# Side-chain changes in a minibinder against a Psychrobacter PIN domain protein

The starting design is a 66-residue, three-helix minibinder that lays its second helix against a PIN domain-containing protein from Psychrobacter. All structures are computed, and the effects on binding are estimates that no experiment has tested.

Target sequence: MADICILDTSIILNILNVPNKNQNRVEVLDEFKTYAESNCRFIIPLVVAVEVGNHISQNGNGDTRREIAKQFVDMMQKTFDGSSPFEISNFDLKLEWRNWINEFIVRAGQNKTATKPNEGMSLTDLSIIKEYEDIQDKNKANRNKHVQVFIWSLDSDLIHYGHSY

Starting design: SNARWRRQLAIIRRLVSGHARRNPSVSPAFLSDVYIELYLHFIFTPDSEDDEADGRAMHSALIRQR

Folding the sequences together gives this model.
């Protein structure tokens, strides 16, 4: 099992049961149990946390939005305090984006599929991939350390990072 | 490191395994649901002063919902 699991937005939305964003909750919770039992480190990119917050405030009635926002905030506070399975990534987004934001020009312009409306890679997806690549680059630089990492996602563009086929 | 989370996870394992031993006819699906609900409890609620008591109380509440 992997040592590091980088979460995308859709995973957290399913765990939190956000209306209209929860269709895969049963499967996601089963996977969560499996990964947690293997003592996987769960990394939440900061950009993912922001996107989750946006979706919470845009879905469901006011009572539901308030309830889920409280659960998300409580989860984040416990994460900051070291009493959750999650860690917020230590990427310095200002430095990281300075290094690779130019790639977004190409990635945003590329079509994903011929059968969908023209859409490119989101900046969040690019940021998640860059966090994955950073860990892999550190693995190559440290030949005495083996860290297994993958992106945990439901998105076909992201599911191939770190998984065996 | 997530030392408190690891202790909470150990509490969950003991509660679910103990319940299964005392109630051998309980379905695996029910035990999995209880396990997941205890996970969500510890992730989404503020920490208490006594995790063992908190876990037992939540476990008892989940069993009573049946």
């Amino acid at each position: 099992m992997a040592d590091i699991c980088i979460l995308d937005t859709s995973i957290i939305l399913n765990i939190l049961n956000v209306p209209n964003k929860n269709q895969n909750r049963v499967e996601v919770l089963d996977e969560f149990k499996t990964y947690a039992e293997s003592n996987c480190r769960f990394i939440i990119p900061l950009v993912v946390a922001v996107e989750v917050g946006n979706h919470i405030s845009q879905n469901g009635n006011g009572d539901t939005r308030r309830e889920i926002a409280k659960q998300f905030v409580d989860m984040m506070q416990k994460t900051f305090d070291g009493s959750s399975p999650f860690e917020i990534s230590n990427f310095d987004l200002k430095l990281e984006w300075r290094n690779w934001i130019n790639e977004f020009i190409v990635r945003a312009g590329q079509n994903k599929t011929a059968t969908k409306p023209n859409e490119g890679m989101s900046l969040t997806d690019l940021s998640i991939i860059k966090e994955y690549e950073d860990i892999q680059d550190k693995n190559k630089a440290n030949r005495n350390k083996h860290v297994q990492v993958f992106i945990w996602s439901l998105d076909s563009d992201l599911i191939h990072y770190g998984h065996s086929y | 490191s997530n030392a408190r989370w690891r202790r909470q996870l150990a509490i969950i394992r003991r509660l679910v395994s103990g319940h299964a031993r005392r109630n051998p006819s309980v379905s695996p699906a029910f035990l999995s649901d209880v396990y997941i609900e205890l996970y969500l409890h510890f992730i989404f609620t503020p920490d208490s002063e006594d995790d063992e008591a908190d876990g037992r109380a939540m476990h008892s509440a989940l069993i009573r919902q049946r």

Binder helix 2 meets a largely nonpolar surface that includes target Ile15, Leu16, Leu29, Phe32, Ala36 and Met75, bordered by Lys33 and Glu37. The following loop reaches target Lys78, while helix 1 touches target Glu37, Asn39 and the Ser83–Pro85 loop. Each mutant carries one change and is compared with the template, meaning the best design so far.

## Helix 2 and the adjoining loop

Aspartate in place of binder Phe30 is predicted to be beneficial. Neither side chain makes a lasting contact with the target. Elsewhere, binder Trp5 gains contact with target Ser83, and binder Tyr35 no longer rests against target Glu37, but these shifts do not clearly explain the gain. The mutant becomes the template.

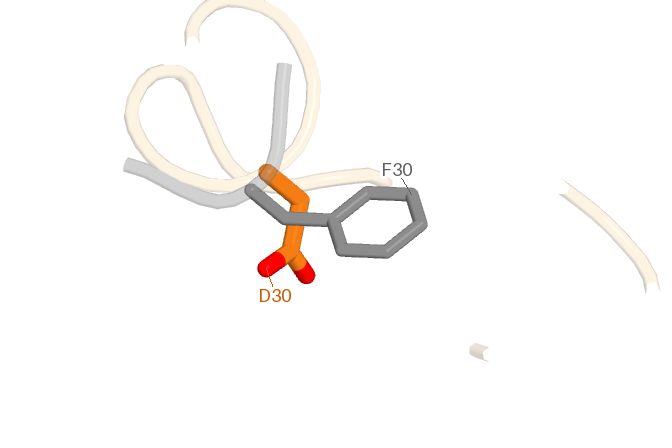
Aspartate in place of binder Phe30, with the old side chain gray and the new one orange; target residues, blue in close-ups, are too distant to appear here. Each close-up shows one of several predicted models, with close polar atoms joined by dashes; the text goes by what most predictions agree on, which may be fewer bonds.

Leucine in place of binder Asp47 is predicted to diminish binding sharply. The loop aspartate forms a salt bridge with target Lys78 and a hydrogen bond with target Ser83, whereas leucine merely lies against them. Binder Pro46 also loses contact with target Asp74. A bulky nonpolar group probably suits this polar site poorly, and the change is dropped.

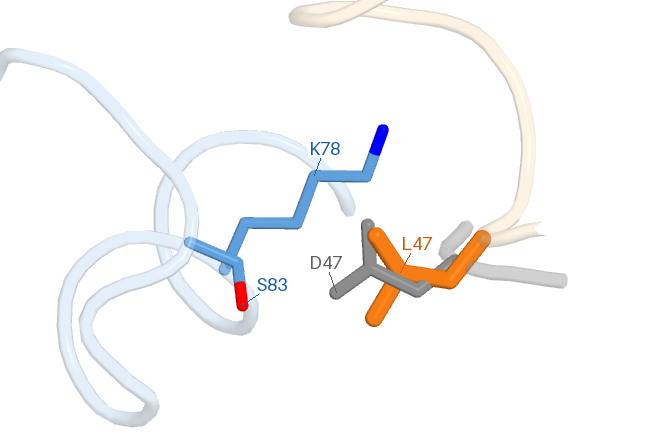
Leucine in place of binder Asp47, beside target Lys78 and Ser83.

Isoleucine in place of binder Phe44 is predicted to be neutral. At the end of helix 2, the phenyl ring touches target Ile15, Leu16, Gln71 and Met75, of which isoleucine reaches only Gln71. The ring's wider reach apparently adds little. The template keeps phenylalanine.

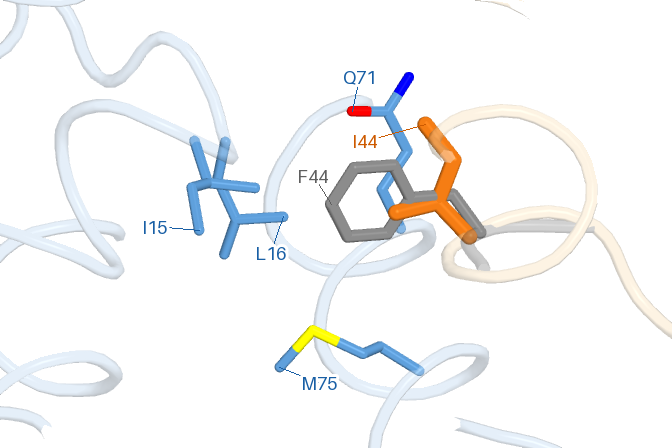
Isoleucine in place of binder Phe44, with target Ile15, Leu16, Gln71 and Met75.

Tyrosine in place of binder Leu40 is predicted to be deleterious. The mutant trades a nonpolar contact with target Leu29 for a hydrogen bond to target Arg25, and binder Tyr35, Pro46 and Asp47 lose contacts with target Lys33, Asp74 and Ser83, respectively. The larger ring may disturb how helix 2 sits, so leucine stays.

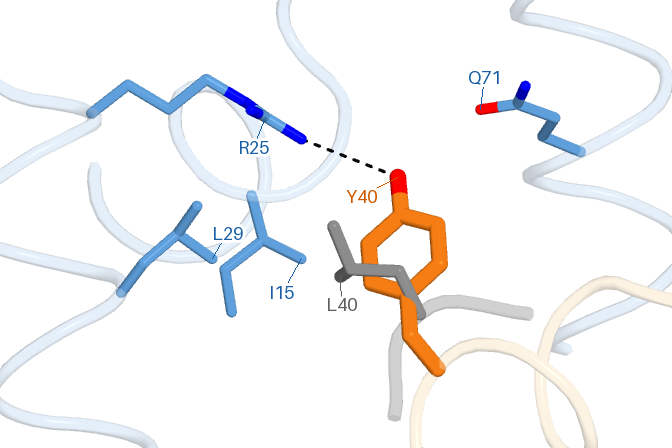
Tyrosine in place of binder Leu40, near target Ile15, Arg25, Leu29 and Gln71.

## Around target Glu37

With tyrosine in place of binder Arg13, binding is predicted to diminish. Arginine extends from helix 1 to form a salt bridge with target Glu37, while tyrosine finds no stable partner on the target. Loss of the charge pair is the likely cause, and arginine is retained.

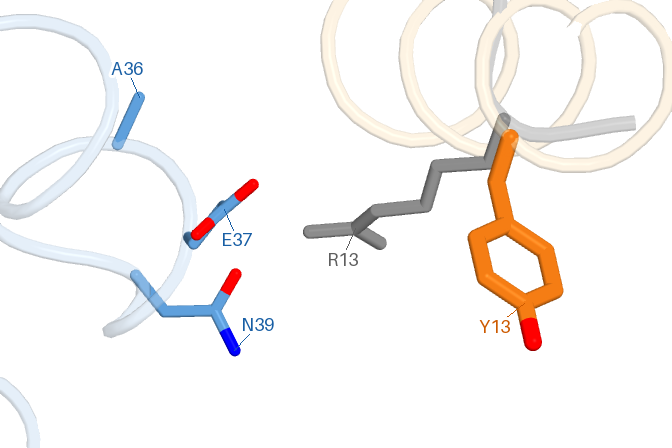
Tyrosine in place of binder Arg13, with target Ala36, Glu37 and Asn39.

Phenylalanine in place of binder Tyr35 is predicted to boost binding. The tyrosine on helix 2 leans on target Lys33; without its hydroxyl, the ring lies against target Ala36 and Glu37. Binder Ile36 loses touch with target Leu29, but binder Arg13 gains a hydrogen bond to the backbone of target Glu37, binder Ser32 also bonds to that glutamate, and binder Asp33 forms a salt bridge with target Lys33. Removing the hydroxyl may let neighboring polar groups pair more favorably. This change is carried forward.

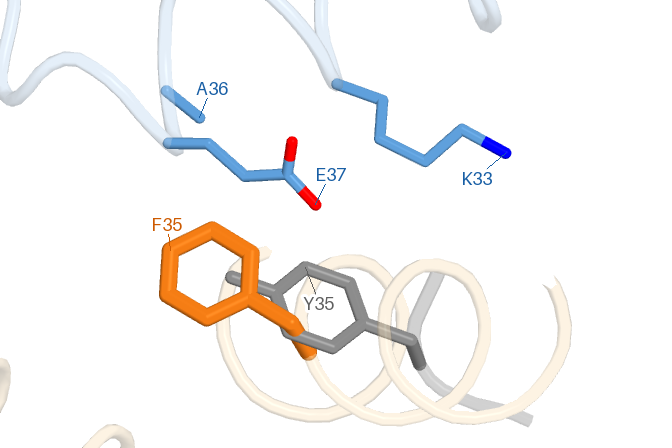
Phenylalanine in place of binder Tyr35, beside target Lys33, Ala36 and Glu37.

## The C-terminal half of helix 2

Tyrosine in place of binder Phe42 is predicted to leave binding essentially unchanged. Both residues hydrogen-bond to target Lys78 through their backbone, which plausibly makes the added hydroxyl irrelevant. The template remains as it is.

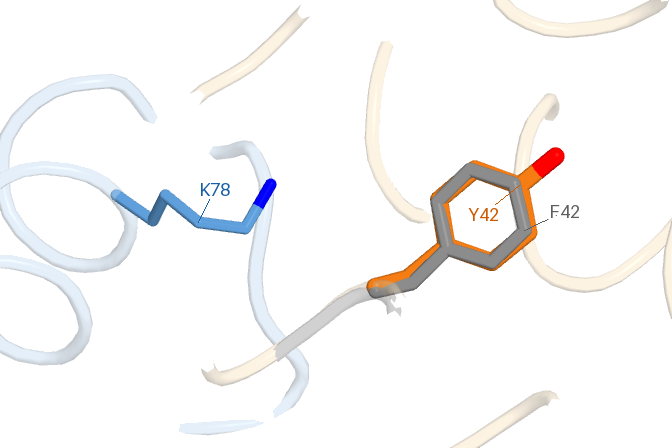
Tyrosine in place of binder Phe42, next to target Lys78.

Methionine in place of binder Tyr39 is predicted to be beneficial. In the template, tyrosine contacts target Phe32, Ala36 and Pro85; methionine settles against Phe32, Lys33 and Ala36. Binder Phe35 now meets target Lys33, and binder Ile36 and Leu40 meet target Leu29, although binder Trp5 and Ser32 give up some contacts. A flexible, unbranched side chain may seat the helix more closely on this nonpolar surface. The mutant becomes the template.

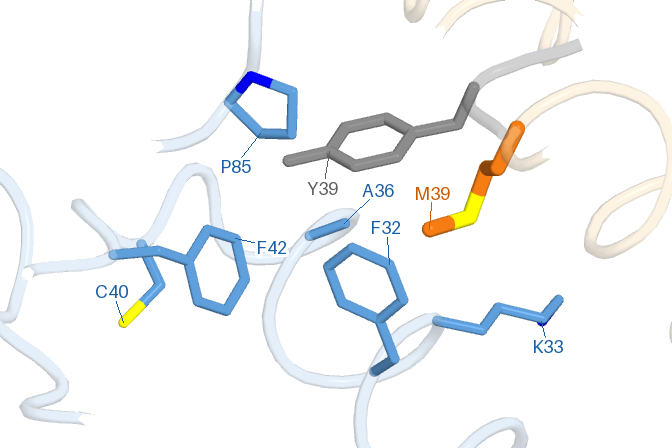
Methionine in place of binder Tyr39, among target Phe32, Lys33, Ala36, Cys40, Phe42 and Pro85.

For leucine in place of binder Phe44, the predicted effect is neutral. Leucine preserves the contacts with target Leu16, Gln71 and Met75 and loses the one with Ile15. As with isoleucine, an aromatic ring appears dispensable here, but the change offers no gain and is not kept.

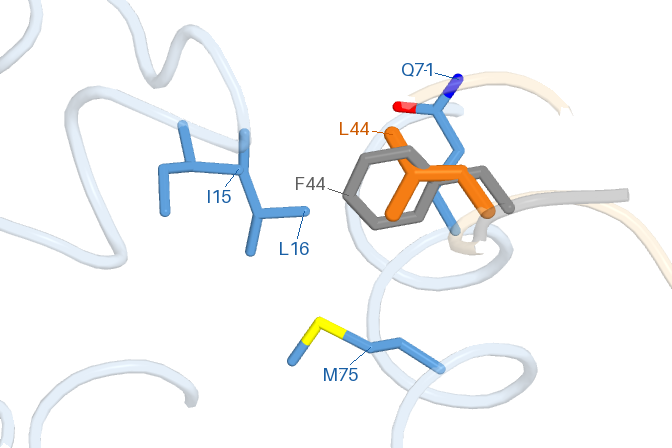
Leucine in place of binder Phe44, with target Ile15, Leu16, Gln71 and Met75.

## The periphery and the loop beside target Lys78

Glutamine in place of binder Met58 is predicted to be deleterious. Neither residue on helix 3 engages the target steadily, and the scattered shifts elsewhere, including lost contact between binder Phe44 and target Ile15, offer no clear explanation. A polar amide might support the binder's own fold less well. Methionine stays.

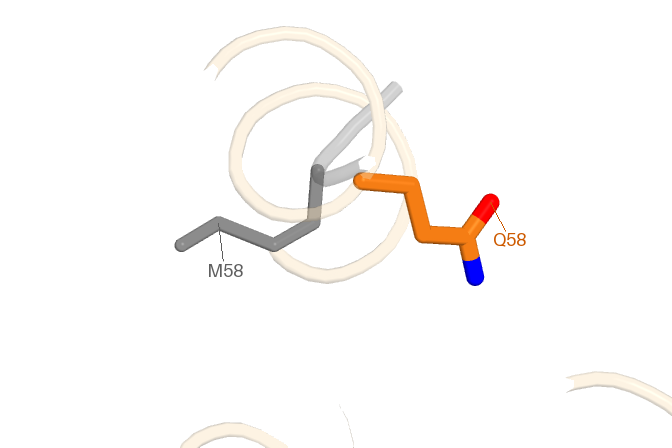
Glutamine in place of binder Met58, with no target residue near enough to draw.

Glycine in place of binder Thr45 is predicted to have little effect. The backbone hydrogen bond to target Lys78 survives removal of the side chain. Binder Asp47 loses its links to target Lys78 and Ser83, and binder Arg4 leaves Ser83, while binder Asn2 gains contacts with target Gly82 and Ser83, perhaps in compensation. The template keeps threonine.

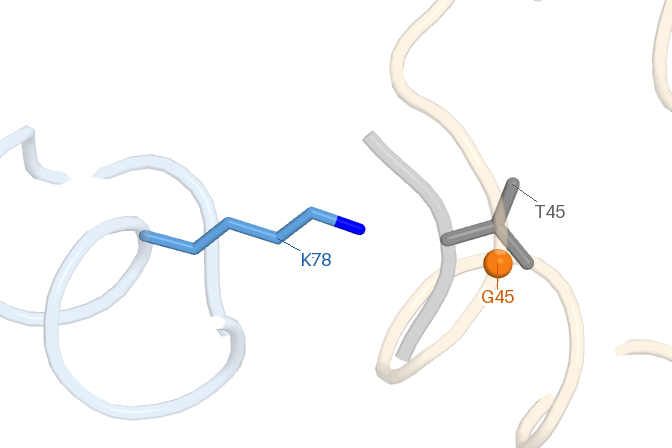
Glycine in place of binder Thr45, beside target Lys78.

Serine in place of binder Pro28 is predicted to be neutral. This position, early in helix 2, has no persistent target contact with either residue, and the change is not adopted.

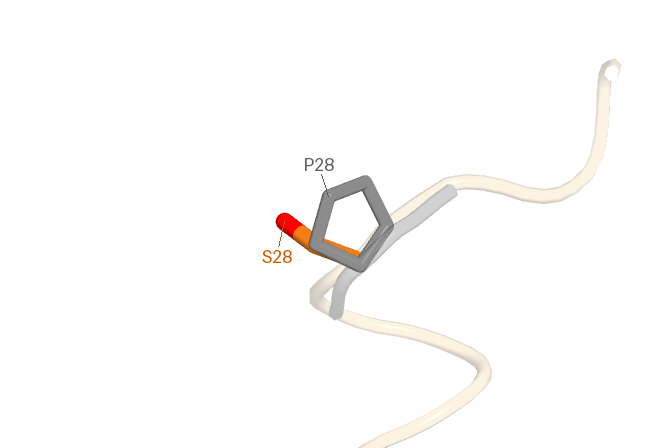
Serine in place of binder Pro28, too far from the target for any of its residues to appear.

Methionine in place of binder Ile63 is predicted neither to boost nor to diminish binding. One nonpolar side chain replaces another on helix 3, neither in regular contact with the target. Isoleucine is retained.

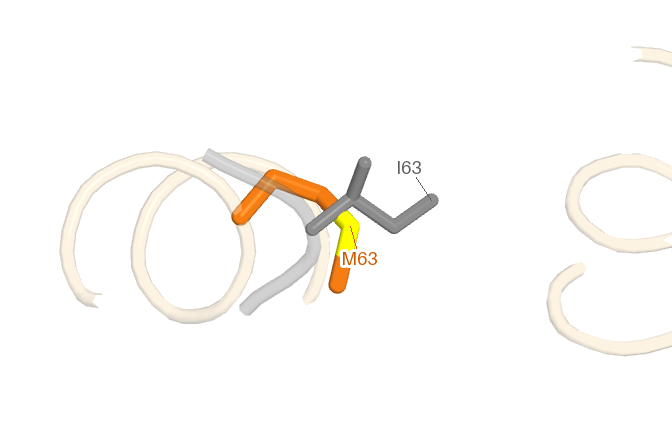
Methionine in place of binder Ile63, with no target residue within drawing range.

Serine in place of binder Asp47 is predicted to be neutral. Serine only grazes target Lys78, giving up the salt bridge to it and the hydrogen bond to target Ser83, while the backbone of binder Ile43 gains a hydrogen bond to Lys78. The large penalty for leucine therefore probably reflects its bulk or nonpolar character more than the missing charge. Aspartate remains in the template.

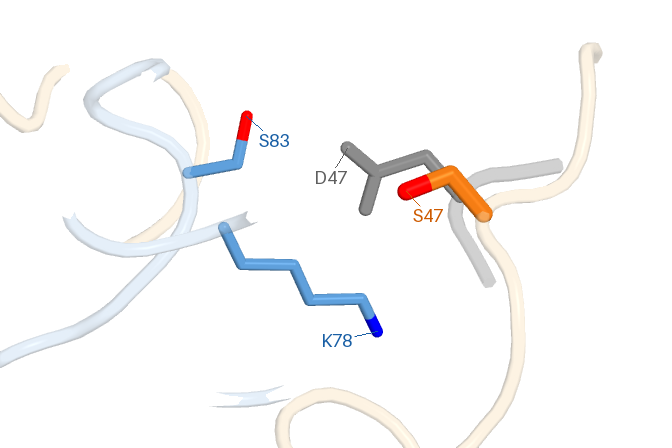
Serine in place of binder Asp47, with target Lys78 and Ser83.

## The middle of helix 2 and the start of helix 1

Tyrosine in place of binder Ile36 is predicted to be strongly deleterious. Tyrosine keeps isoleucine's contacts with target Leu29 and Lys33, and also touches and hydrogen-bonds to target Asp30. Among other shifts, however, binder Met39 parts from target Ala36. The large ring may unsettle the helix, though the contacts alone do not account for so large a penalty. The change is dropped.

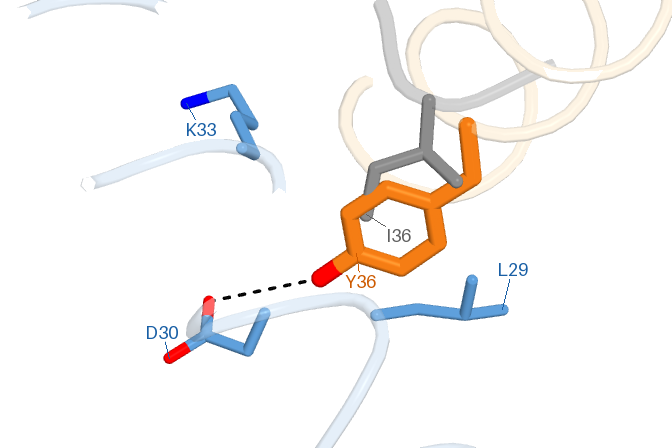
Tyrosine in place of binder Ile36, near target Leu29, Asp30 and Lys33.

With serine in place of binder Arg4, predicted binding stays about level. Either residue rests against target Ser83, suggesting that this contact needs neither length nor charge. Binder Ser32 and Phe44 lose contact with target Lys33 and Ile15, respectively, at no evident cost. The template keeps arginine.

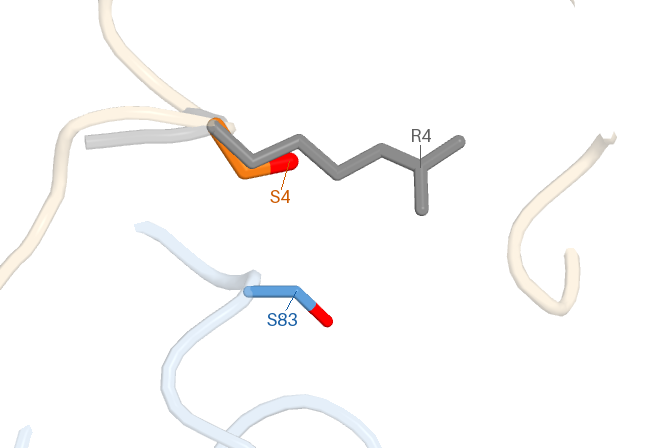
Serine in place of binder Arg4, next to target Ser83.

Isoleucine in place of binder Met39 is predicted to diminish binding greatly. Methionine spans target Phe32, Lys33 and Ala36, but isoleucine reaches only Phe32, and binder Ile43 loses contact with target Met75. Nonpolar character alone seems insufficient: the shorter, β-branched side chain probably cannot cover the surface that methionine or tyrosine can. Methionine is kept.

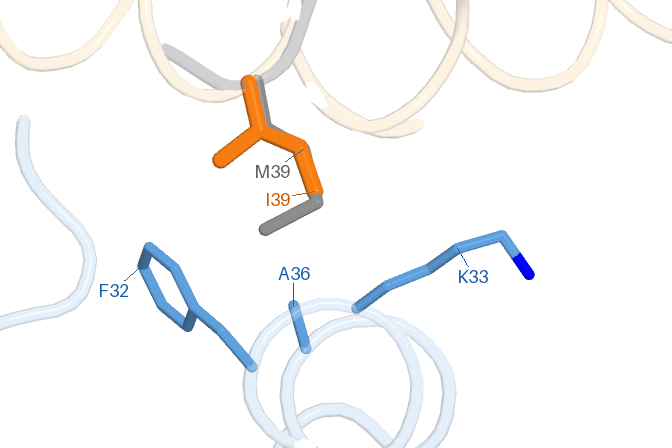
Isoleucine in place of binder Met39, with target Phe32, Lys33 and Ala36.

## The interface as a whole

The best design combines aspartate in place of binder Phe30, phenylalanine in place of Tyr35 and methionine in place of Tyr39. Together these changes are predicted to boost binding greatly over the starting design, and the interface is modeled with confidence.

Final design: SNARWRRQLAIIRRLVSGHARRNPSVSPADLSDVFIELMLHFIFTPDSEDDEADGRAMHSALIRQR

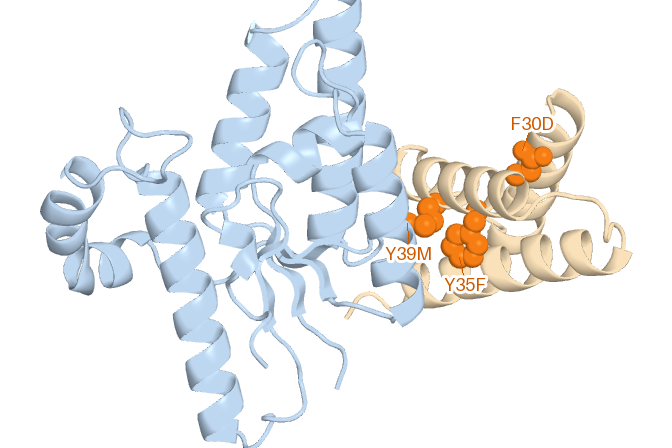
The final complex, with the target pale blue, the binder pale orange and the changed binder side chains Asp30, Phe35 and Met39 as orange spheres.

The predictions favor a nonpolar face on binder helix 2. It places phenylalanine at position 35 against target Lys33 and Glu37, aliphatic residues at 36 and 40 against target Leu29, and a long, flexible methionine at 39 across target Phe32, Lys33 and Ala36. Binder Ile43, which is never varied, covers target Phe32, Met75 and Pro85, while position 44 accepts phenylalanine, leucine or isoleucine.

Around this face, the models favor binder Arg13 near target Glu37, a small polar residue at binder position 47, and hydrogen bonds to target Lys78 from the binder backbone at 42 and 45. Away from the target, they prefer aspartate to phenylalanine at binder position 30 and methionine to glutamine at 58. The binder changes they disfavor are tyrosine at 13 or 40 and, most strongly, tyrosine at 36, isoleucine at 39 and leucine at 47.